Mutating an antibody Fv against TPE_2722

Our target is the nucleoid-associated protein TPE_2722 from Treponema.

The target sequence is MNPFDLMKNAKEIQEKISSLKEDMEHESVEGVSGGGLVKLRLKASLQLESIELDPIAVDNRDVQMLEDLIRAAHNDAVIKLKELIQSKFGPLATGLPL

The starting Fv, numbered sequentially along each chain, is VH: QVQLQESGPGLVKPSETLSLTCTVSGGSISERYNHWGWIRQPPGKGLEWIGSINHKEYPSYNPSLKSRVTISVDTSKNQFSLKMNSMTAADTAVYYCARQPYEKIDWPFPYRLGGFDYWGQGTLVTVSS VL: QSALTQPPSVSGAPGQRVAISCTGSSAVSGGRSDIHWYQQLPRTAPKLLIYGNSNRPSGVPDRFSGSQSGTSASLVITGLQPEDEADYFCQSSNIVTGLSVFGTGTKVTVL

Computed backbone of the complex, before any changes:
């Protein structure tokens, strides 16, 4: 294999990785708890994009319930984000020396 | 008065997909503060919760069945449905649909999930070649 | 999935008191889970008897009562009547996870 073929293949792989990274920058996942009492969207950057609370979840007499629901929704979003990353990068890993 | 009625095939071949529908009457499926559930009971055995779908159309599933179950709602027909893939003889059961409301259990405290207060009559699904 | 454990059967004479236990460490203990109870007569759908640990729906006789303490819940039937002969199930529901679990069931026999 000549050096120019190796460099061309590496450049093609880098371009594919850059395209996947760009696609991921616009991806978000929705974490849900209480069957929709709390919904939040988490970007691949880990920035919280939005949070939606159902009135059932909001009561000053049981603030800990809301805290539990928010924590559960965030944890659900983290699981989904890990799955999204695996689905996008898993096939590429078989062609990479990483 | 809310009424629920299951419909679908009574016989399913092994490895095929079960498809059941629950028709809600005397109330709206899009009414706030309700979950709509599927529960099954093998002959002579206990109850098993399969999953539910809530007023925001978000499903929750029994973790042991999650990989092969889908619950959905059709608000225009006032119905919710169960699909269960890869049926086996162990899935032979009576299948119920039921309503689970949110309740103010100890006022002034916040809402909690109540019990399943309205049930369909159940439909027997047999898995046999 | 772990089921809630109930005794397979209990029995009593008419007028007596029977109690049915429902146990499961994570499913019954406090936090965001509540316990519900159902009566199932032969070849019929279950009927809700108790919701939210101790509340009776309209039309359920006050001889049925529920309680929860620690990792255990209990359904008590006082003044046992012949029509109370049925299967009884507990069920937990969790508002945070949205998950439900049914108990193993108890056959009540009226002697």
């Amino acid at each position: 294999m000549n050096p120019f073929d190796l460099m061309k293949n590496a450049k093609e792989i880098q371009e594919k990785i850059s395209s996947l990274k760009e696609d991921m920058e616009h991806e978000s996942v929705e974490g849900v708890s209480g069957g929709g009492l709390v919904k939040l969207r988490l970007k691949a950057s880990l920035q919280l994009e939005s949070i939606e609370l159902d009135p059932i979840a909001v009561d000053n007499r049981d603030v800990q319930m809301l805290e539990d629901l928010i924590r559960a929704a965030h944890n659900d979003a983290v699981i989904k984000l890990k799955e999204l990353i695996q689905s996008k990068f898993g096939p590429l890993a078989t062609g990479l020396p990483l | 008065q809310v009424q629920l009625q299951e419909s679908g095939p009574g016989l399913v071949k092994p490895s095929e997909t079960l498809s059941l529908t629950c028709t809600v009457s005397g109330g709206s499926i899009s009414e706030r503060y309700n979950h709509w559930g599927w529960i099954r009971q093998p002959p002579g055995k206990g109850l098993e919760w399969i999953g539910s779908i809530n007023h925001k159309e978000y499903p929750s599933y029994n973790p042991s069945l999650k990989s092969r179950v889908t619950i959905s709602v059709d608000t225009s027909k006032n119905q919710f449905s169960l699909k269960m893939n890869s049926m086996t003889a162990a899935d032979t059961a009576v299948y119920y649909c039921a309503r689970q409301p949110y309740e103010k259990i100890d006022w002034p405290f916040p809402y909690r999930l109540g019990g399943f207060d309205y049930w369909g009559q159940g439909t027997l699904v047999t898995v046999s070649s | 999935q772990s089921a809630l454990t109930q005794p397979p059967s209990v029995s009593g004479a008419p007028g007596q008191r029977v109690a049915i236990s429902c146990t499961g460490s994570s499913a019954v203990s406090g936090g965001r889970s509540d316990i519900h109870w159902y009566q199932q007569l032969p070849r019929t759908a279950p009927k809700l008897l108790i919701y939210g640990n101790s509340n009776r729906p309209s039309g359920v006789p006050d001889r049925f009562s529920g309680s929860q303490s620690g990792t255990s819940a209990s359904l008590v039937i006082t003044g046992l009547q012949p029509e109370d002969e049925a299967d009884y199930f507990c069920q937990s529901s969790n508002i945070v996870t949205g998950l439900s679990v049914f108990g193993t069931g108890t056959k009540v026999t009226v002697l």

Every structure and every effect on binding here comes from computation, not experiment.

We begin with VL R32K, in CDR-L1. The arginine forms salt bridges with target D62 and D68 and rests against M65. Should the binder carry this mutation, its predicted affinity will fall. The mutant cannot be placed reliably, but lysine, despite its matching charge, may not reproduce arginine's hydrogen bonds.

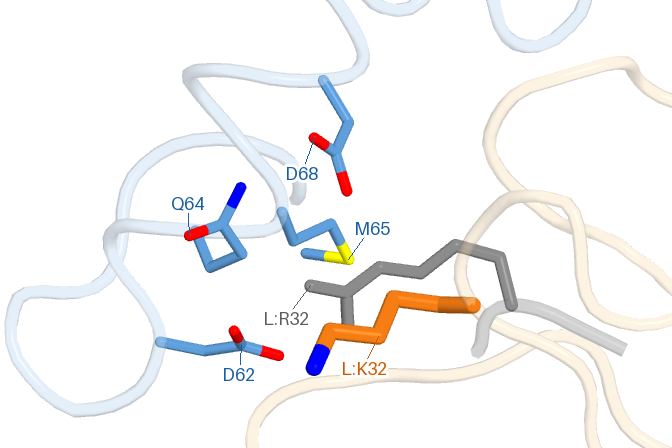
VL R32K near target D62, M65 and D68, with the old side chain gray, the new one orange and target residues blue. Here and below, any dashes link polar atoms that lie close in one sampled model; the text goes by what most predictions agree on, which may be fewer bonds.

Next is VH P110F, in CDR-H3, where proline lies against target D59, D62 and M65. Carrying it, the binder is expected to attach less firmly. No dependable pose emerges. Phenylalanine may crowd the site or loosen a loop that proline stiffens.

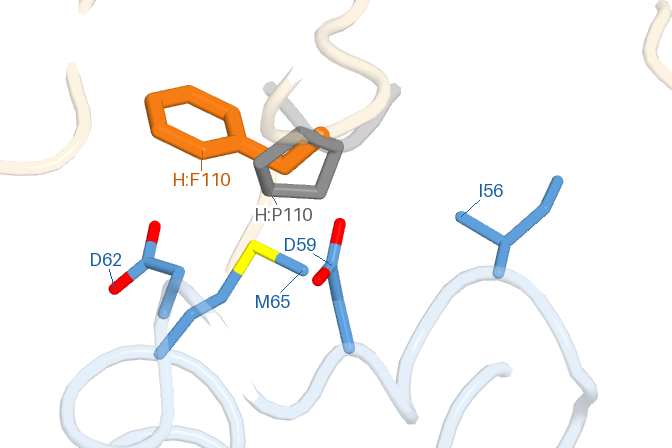
VH P110F with target I56, D59, D62 and M65.

In the same loop, VH Y102Q replaces a tyrosine touching target L37 and I56. Bearing this substitution, the binder is predicted to bind less strongly. Its new contacts are uncertain, though a flexible amide probably covers those greasy residues less well than a ring.

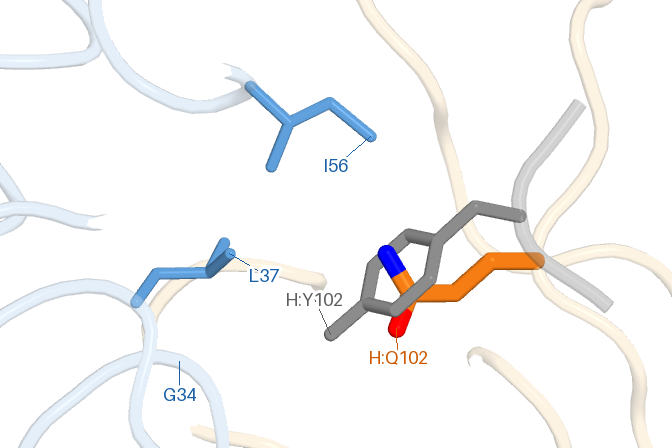
VH Y102Q with target G34, L37 and I56.

VH S60R changes a CDR-H2 serine that only grazes target G35. Under this mutation, the modelled interface becomes weaker. We have no trustworthy pose, but there may be little room for arginine beside the target's glycine loop.

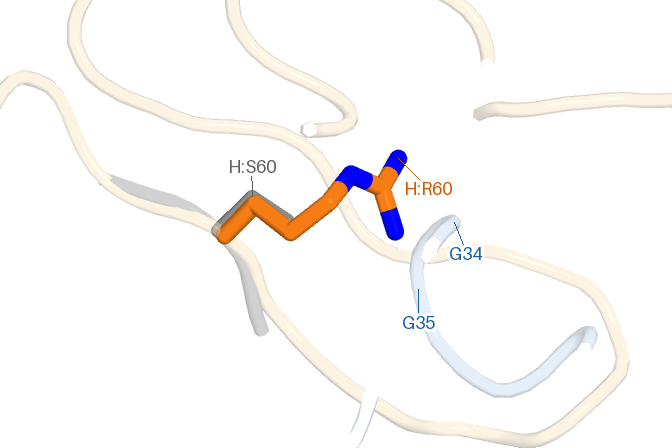
VH S60R with target G34 and G35.

Now take VH P110N + VL I95D. The proline meets target D59, D62 and M65, while the CDR-L3 isoleucine sits against L37 and M65. Should the binder carry both, its computed affinity will drop. The pose is unresolved and we cannot divide the blame, although a charge against nonpolar side chains is plausibly costly.

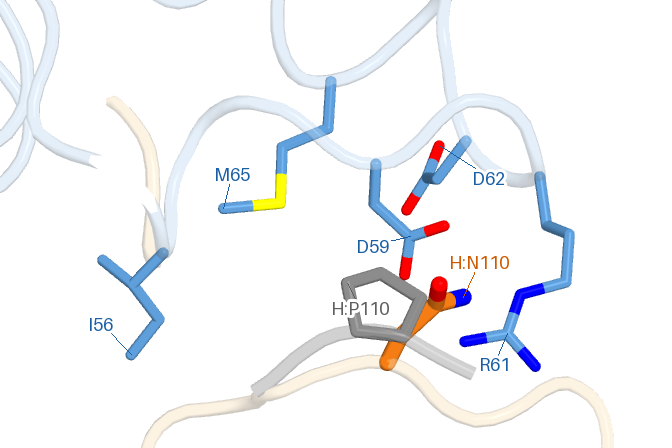
VH P110N with target D59, D62 and M65.

In VH Y33P + VL V96N, the CDR-H1 tyrosine starts out against target I56. The CDR-L3 valine touches target D68 and L69 and shares a backbone hydrogen bond with G34. Carrying the pair, the binder is predicted to hold on less firmly. Its placement is unclear, and either mutation could be giving up useful packing.

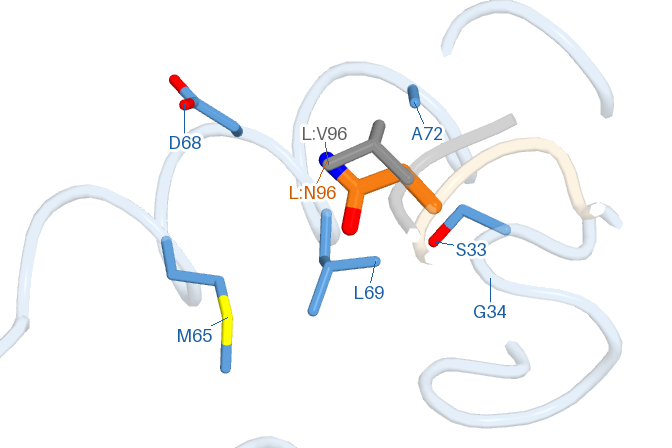
VL V96N, laid onto the earlier design's pose, with target G34, D68 and L69.

VH R32A shortens a CDR-H1 arginine that just brushes target P55. Bearing it, the binder binds with about the same predicted strength. Alanine makes no lasting contact, so the arginine seems to contribute little here. The starting design remains our incumbent.

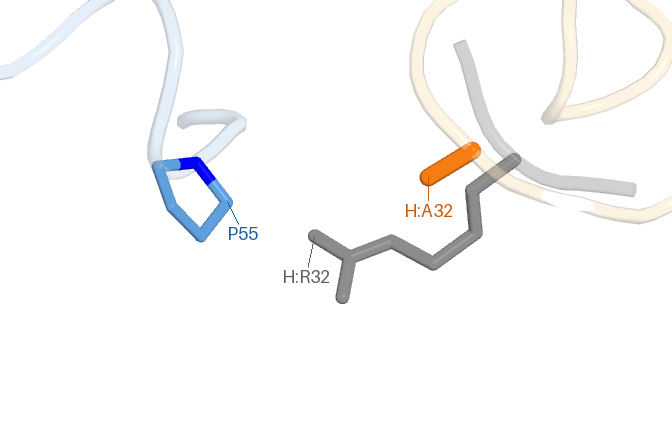
VH R32A with target P55.

VL G98Q adds a side chain in CDR-L3, where glycine has no regular contact with the target. Under this mutation, the computed interface becomes stronger, and the mutant is our new incumbent. Glutamine lies against target G34 and G35 and hydrogen-bonds to the G34 backbone. VH K56 gains a hydrogen bond to the backbone of target G36, and VH Y58 reaches G36 too, while VH P110 leaves D62. Glycines leave their backbone exposed, which probably suits an amide partner.

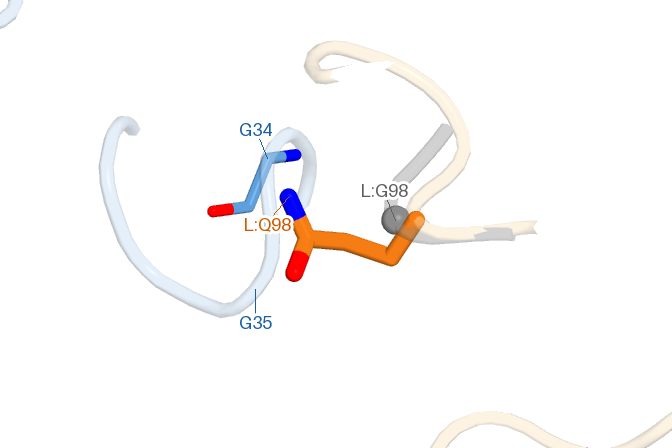
VL G98Q with target G34 and G35.

Onto that go VH Y111L + VL R32N. The CDR-H3 tyrosine touches target I56, and the arginine still bridges D62 and D68 and contacts M65. Should the binder carry both, its predicted affinity will rise, so this mutant becomes the incumbent. Leucine reaches target L37, I56 and M65, and asparagine hydrogen-bonds to D68. The arginine's salt bridges go, as do the contacts of VH Y102, F109 and P110 with target I56, D62 and D59, respectively. A better nonpolar fit may outweigh these losses, but neither mutation is tested alone.

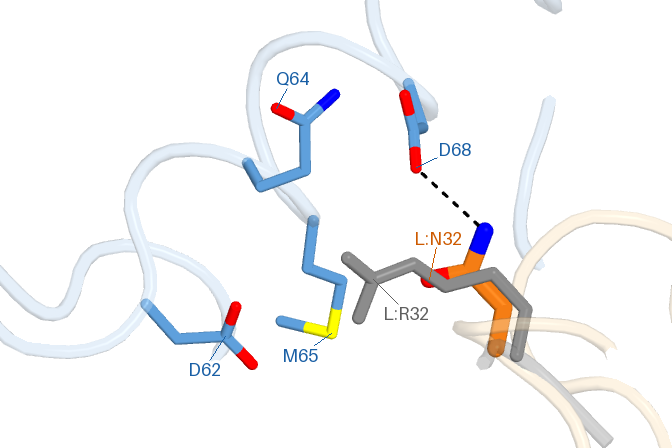
VL R32N with target D62, M65 and D68.

Consider VH R32Y + VL V96P. In the incumbent, this arginine now forms a salt bridge with target D54, and the valine keeps its hold on G34, D68 and L69. Carrying the pair, the binder is expected to attach far less firmly. No credible pose is available. Proline lacks a backbone NH and could disrupt the pairing with G34, but the tyrosine may also contribute.

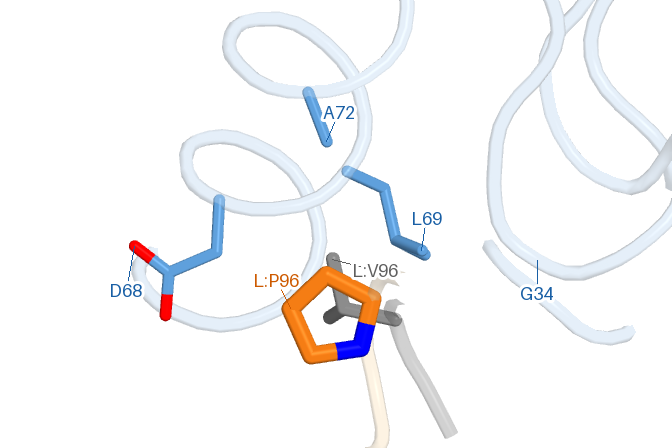
VL V96P with target G34, D68, L69 and A72.

VL I95S replaces the isoleucine against target L37 and M65. Bearing this substitution, the binder is predicted to bind far less strongly. We cannot trust the new geometry, but a small polar residue would leave that patch poorly covered, a reading that also fits the earlier aspartate.

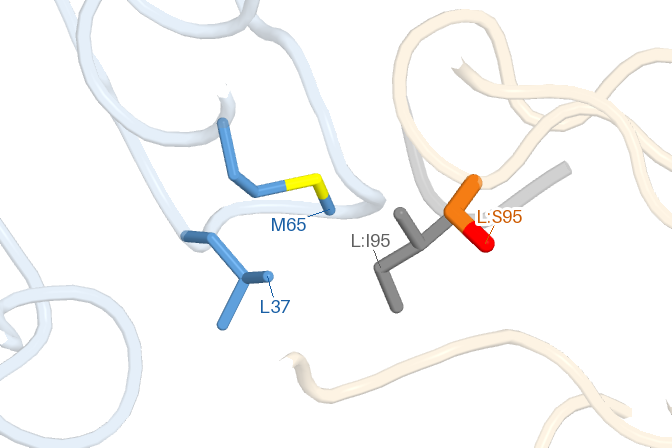
VL I95S with target L37 and M65.

VL D34S changes a CDR-L1 aspartate with no consistent target contact. Under this mutation, the modelled interface grows stronger, and we adopt it as the incumbent. Serine makes no steady contact either, though VH P110 regains target D59. The contacts do not really explain the gain; removing negative charge may help against an acidic surface.

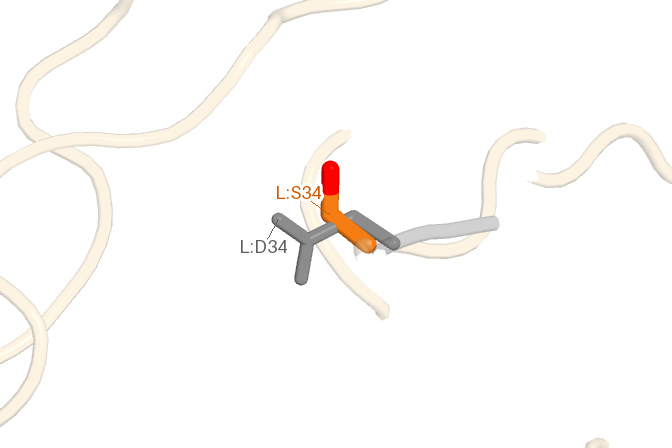
VL D34S, with no target residue close enough to draw.

VL N32R + VL Q98G restores two starting residues. The asparagine touches and hydrogen-bonds to target D68, and the glutamine lies against G34 and G35. Should the binder carry both reversions, its computed affinity will fall sharply. Arginine recovers its salt bridges and its contact with target M65, but glycine loses the loop and VH P110 loses D59. The salt bridges evidently cannot compensate for what is given up, though we cannot separate the two mutations.

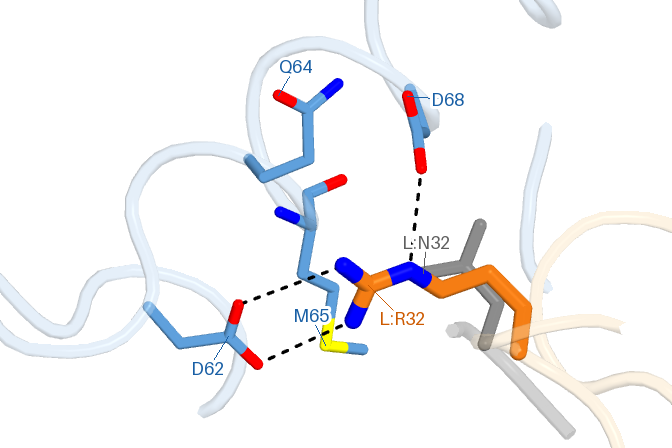
VL N32R with target D62, M65 and D68.

VH K104R swaps a CDR-H3 lysine that only skims target I56. Carrying it, the binder is expected to attach about as firmly, so the incumbent stays. Arginine forms a salt bridge with target D59 but approaches the positive R61, and VH P110 loses D59 and D62. The gains and costs may simply cancel.

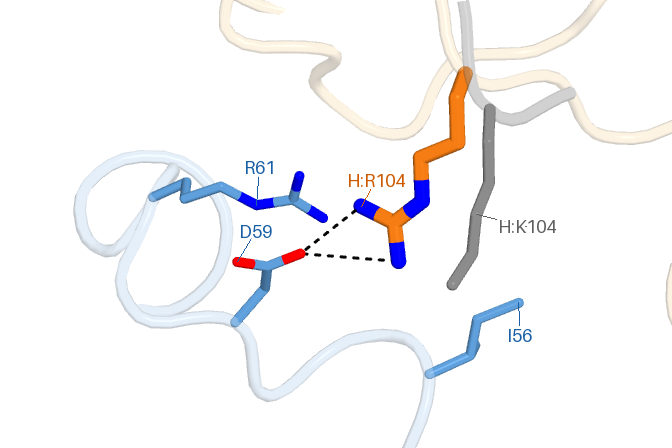
VH K104R with target I56, D59 and R61.

VL N32P replaces the asparagine bonded to target D68. Bearing this substitution, the binder is predicted to bind less strongly. Proline scarcely reaches D68, and although VH K104 gains a salt bridge with target D59, VH P110 loses that residue. The missing hydrogen bond is a likely cause, perhaps along with a changed loop shape.

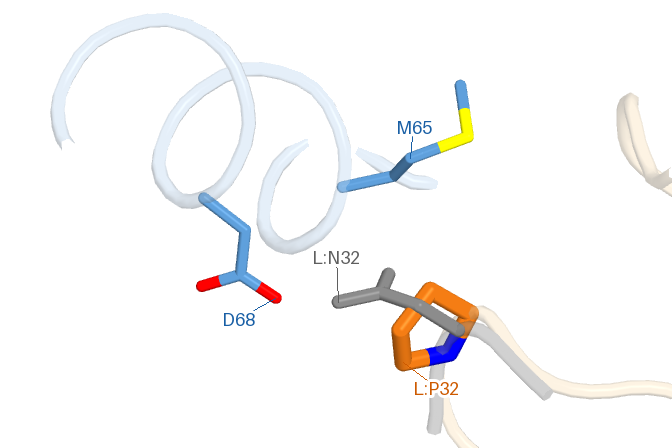
VL N32P with target M65 and D68.

Our best design is therefore VH Y111L + VL R32N + VL D34S + VL G98Q. Its predicted binding is far better than the start's, with moderate confidence in the modelled interface.

Its sequence is VH: QVQLQESGPGLVKPSETLSLTCTVSGGSISERYNHWGWIRQPPGKGLEWIGSINHKEYPSYNPSLKSRVTISVDTSKNQFSLKMNSMTAADTAVYYCARQPYEKIDWPFPLRLGGFDYWGQGTLVTVSS VL: QSALTQPPSVSGAPGQRVAISCTGSSAVSGGNSSIHWYQQLPRTAPKLLIYGNSNRPSGVPDRFSGSQSGTSASLVITGLQPEDEADYFCQSSNIVTQLSVFGTGTKVTVL

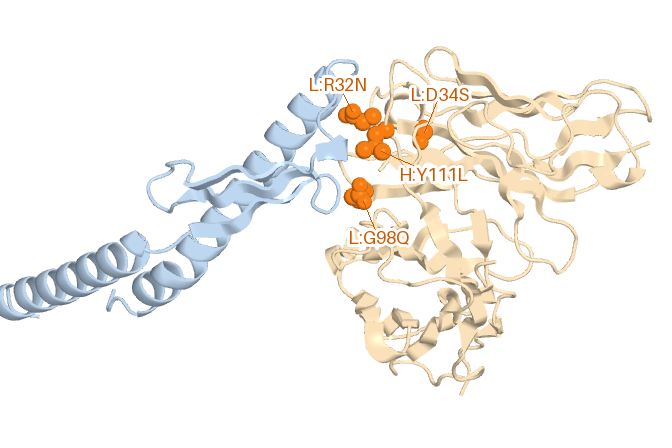
The final complex, with the target pale blue, the binder pale orange and side chains that differ from the start as orange spheres.

So what does this target want? The predictions favor hydrophobic cover for its L37, I56 and M65, shared among isoleucine at VL 95, leucine at VH 111 and tyrosines at VH 33 and 102. They favor close partners for the target's G34 to G36 loop: glutamine at VL 98, tyrosine at VH 58, and hydrogen bonds from VH N54, K56 and Y102 and the backbone of VL V96.

Around the target's aspartates, the best model has VH R32 and K56 pairing with D54, VH R112 with D62, compact VH P110 against D59 and D62, and VL N32 hydrogen-bonding to D68. Nearby, serine is preferred to aspartate at VL 34.

The predictions argue against polar replacements at VL 95 or VH 102, bulk at VH 60 or 110, and lysine or proline at VL 32. Changes at VL 96 look risky, though they are tested only in pairs. And an added salt bridge does not by itself promise stronger predicted binding.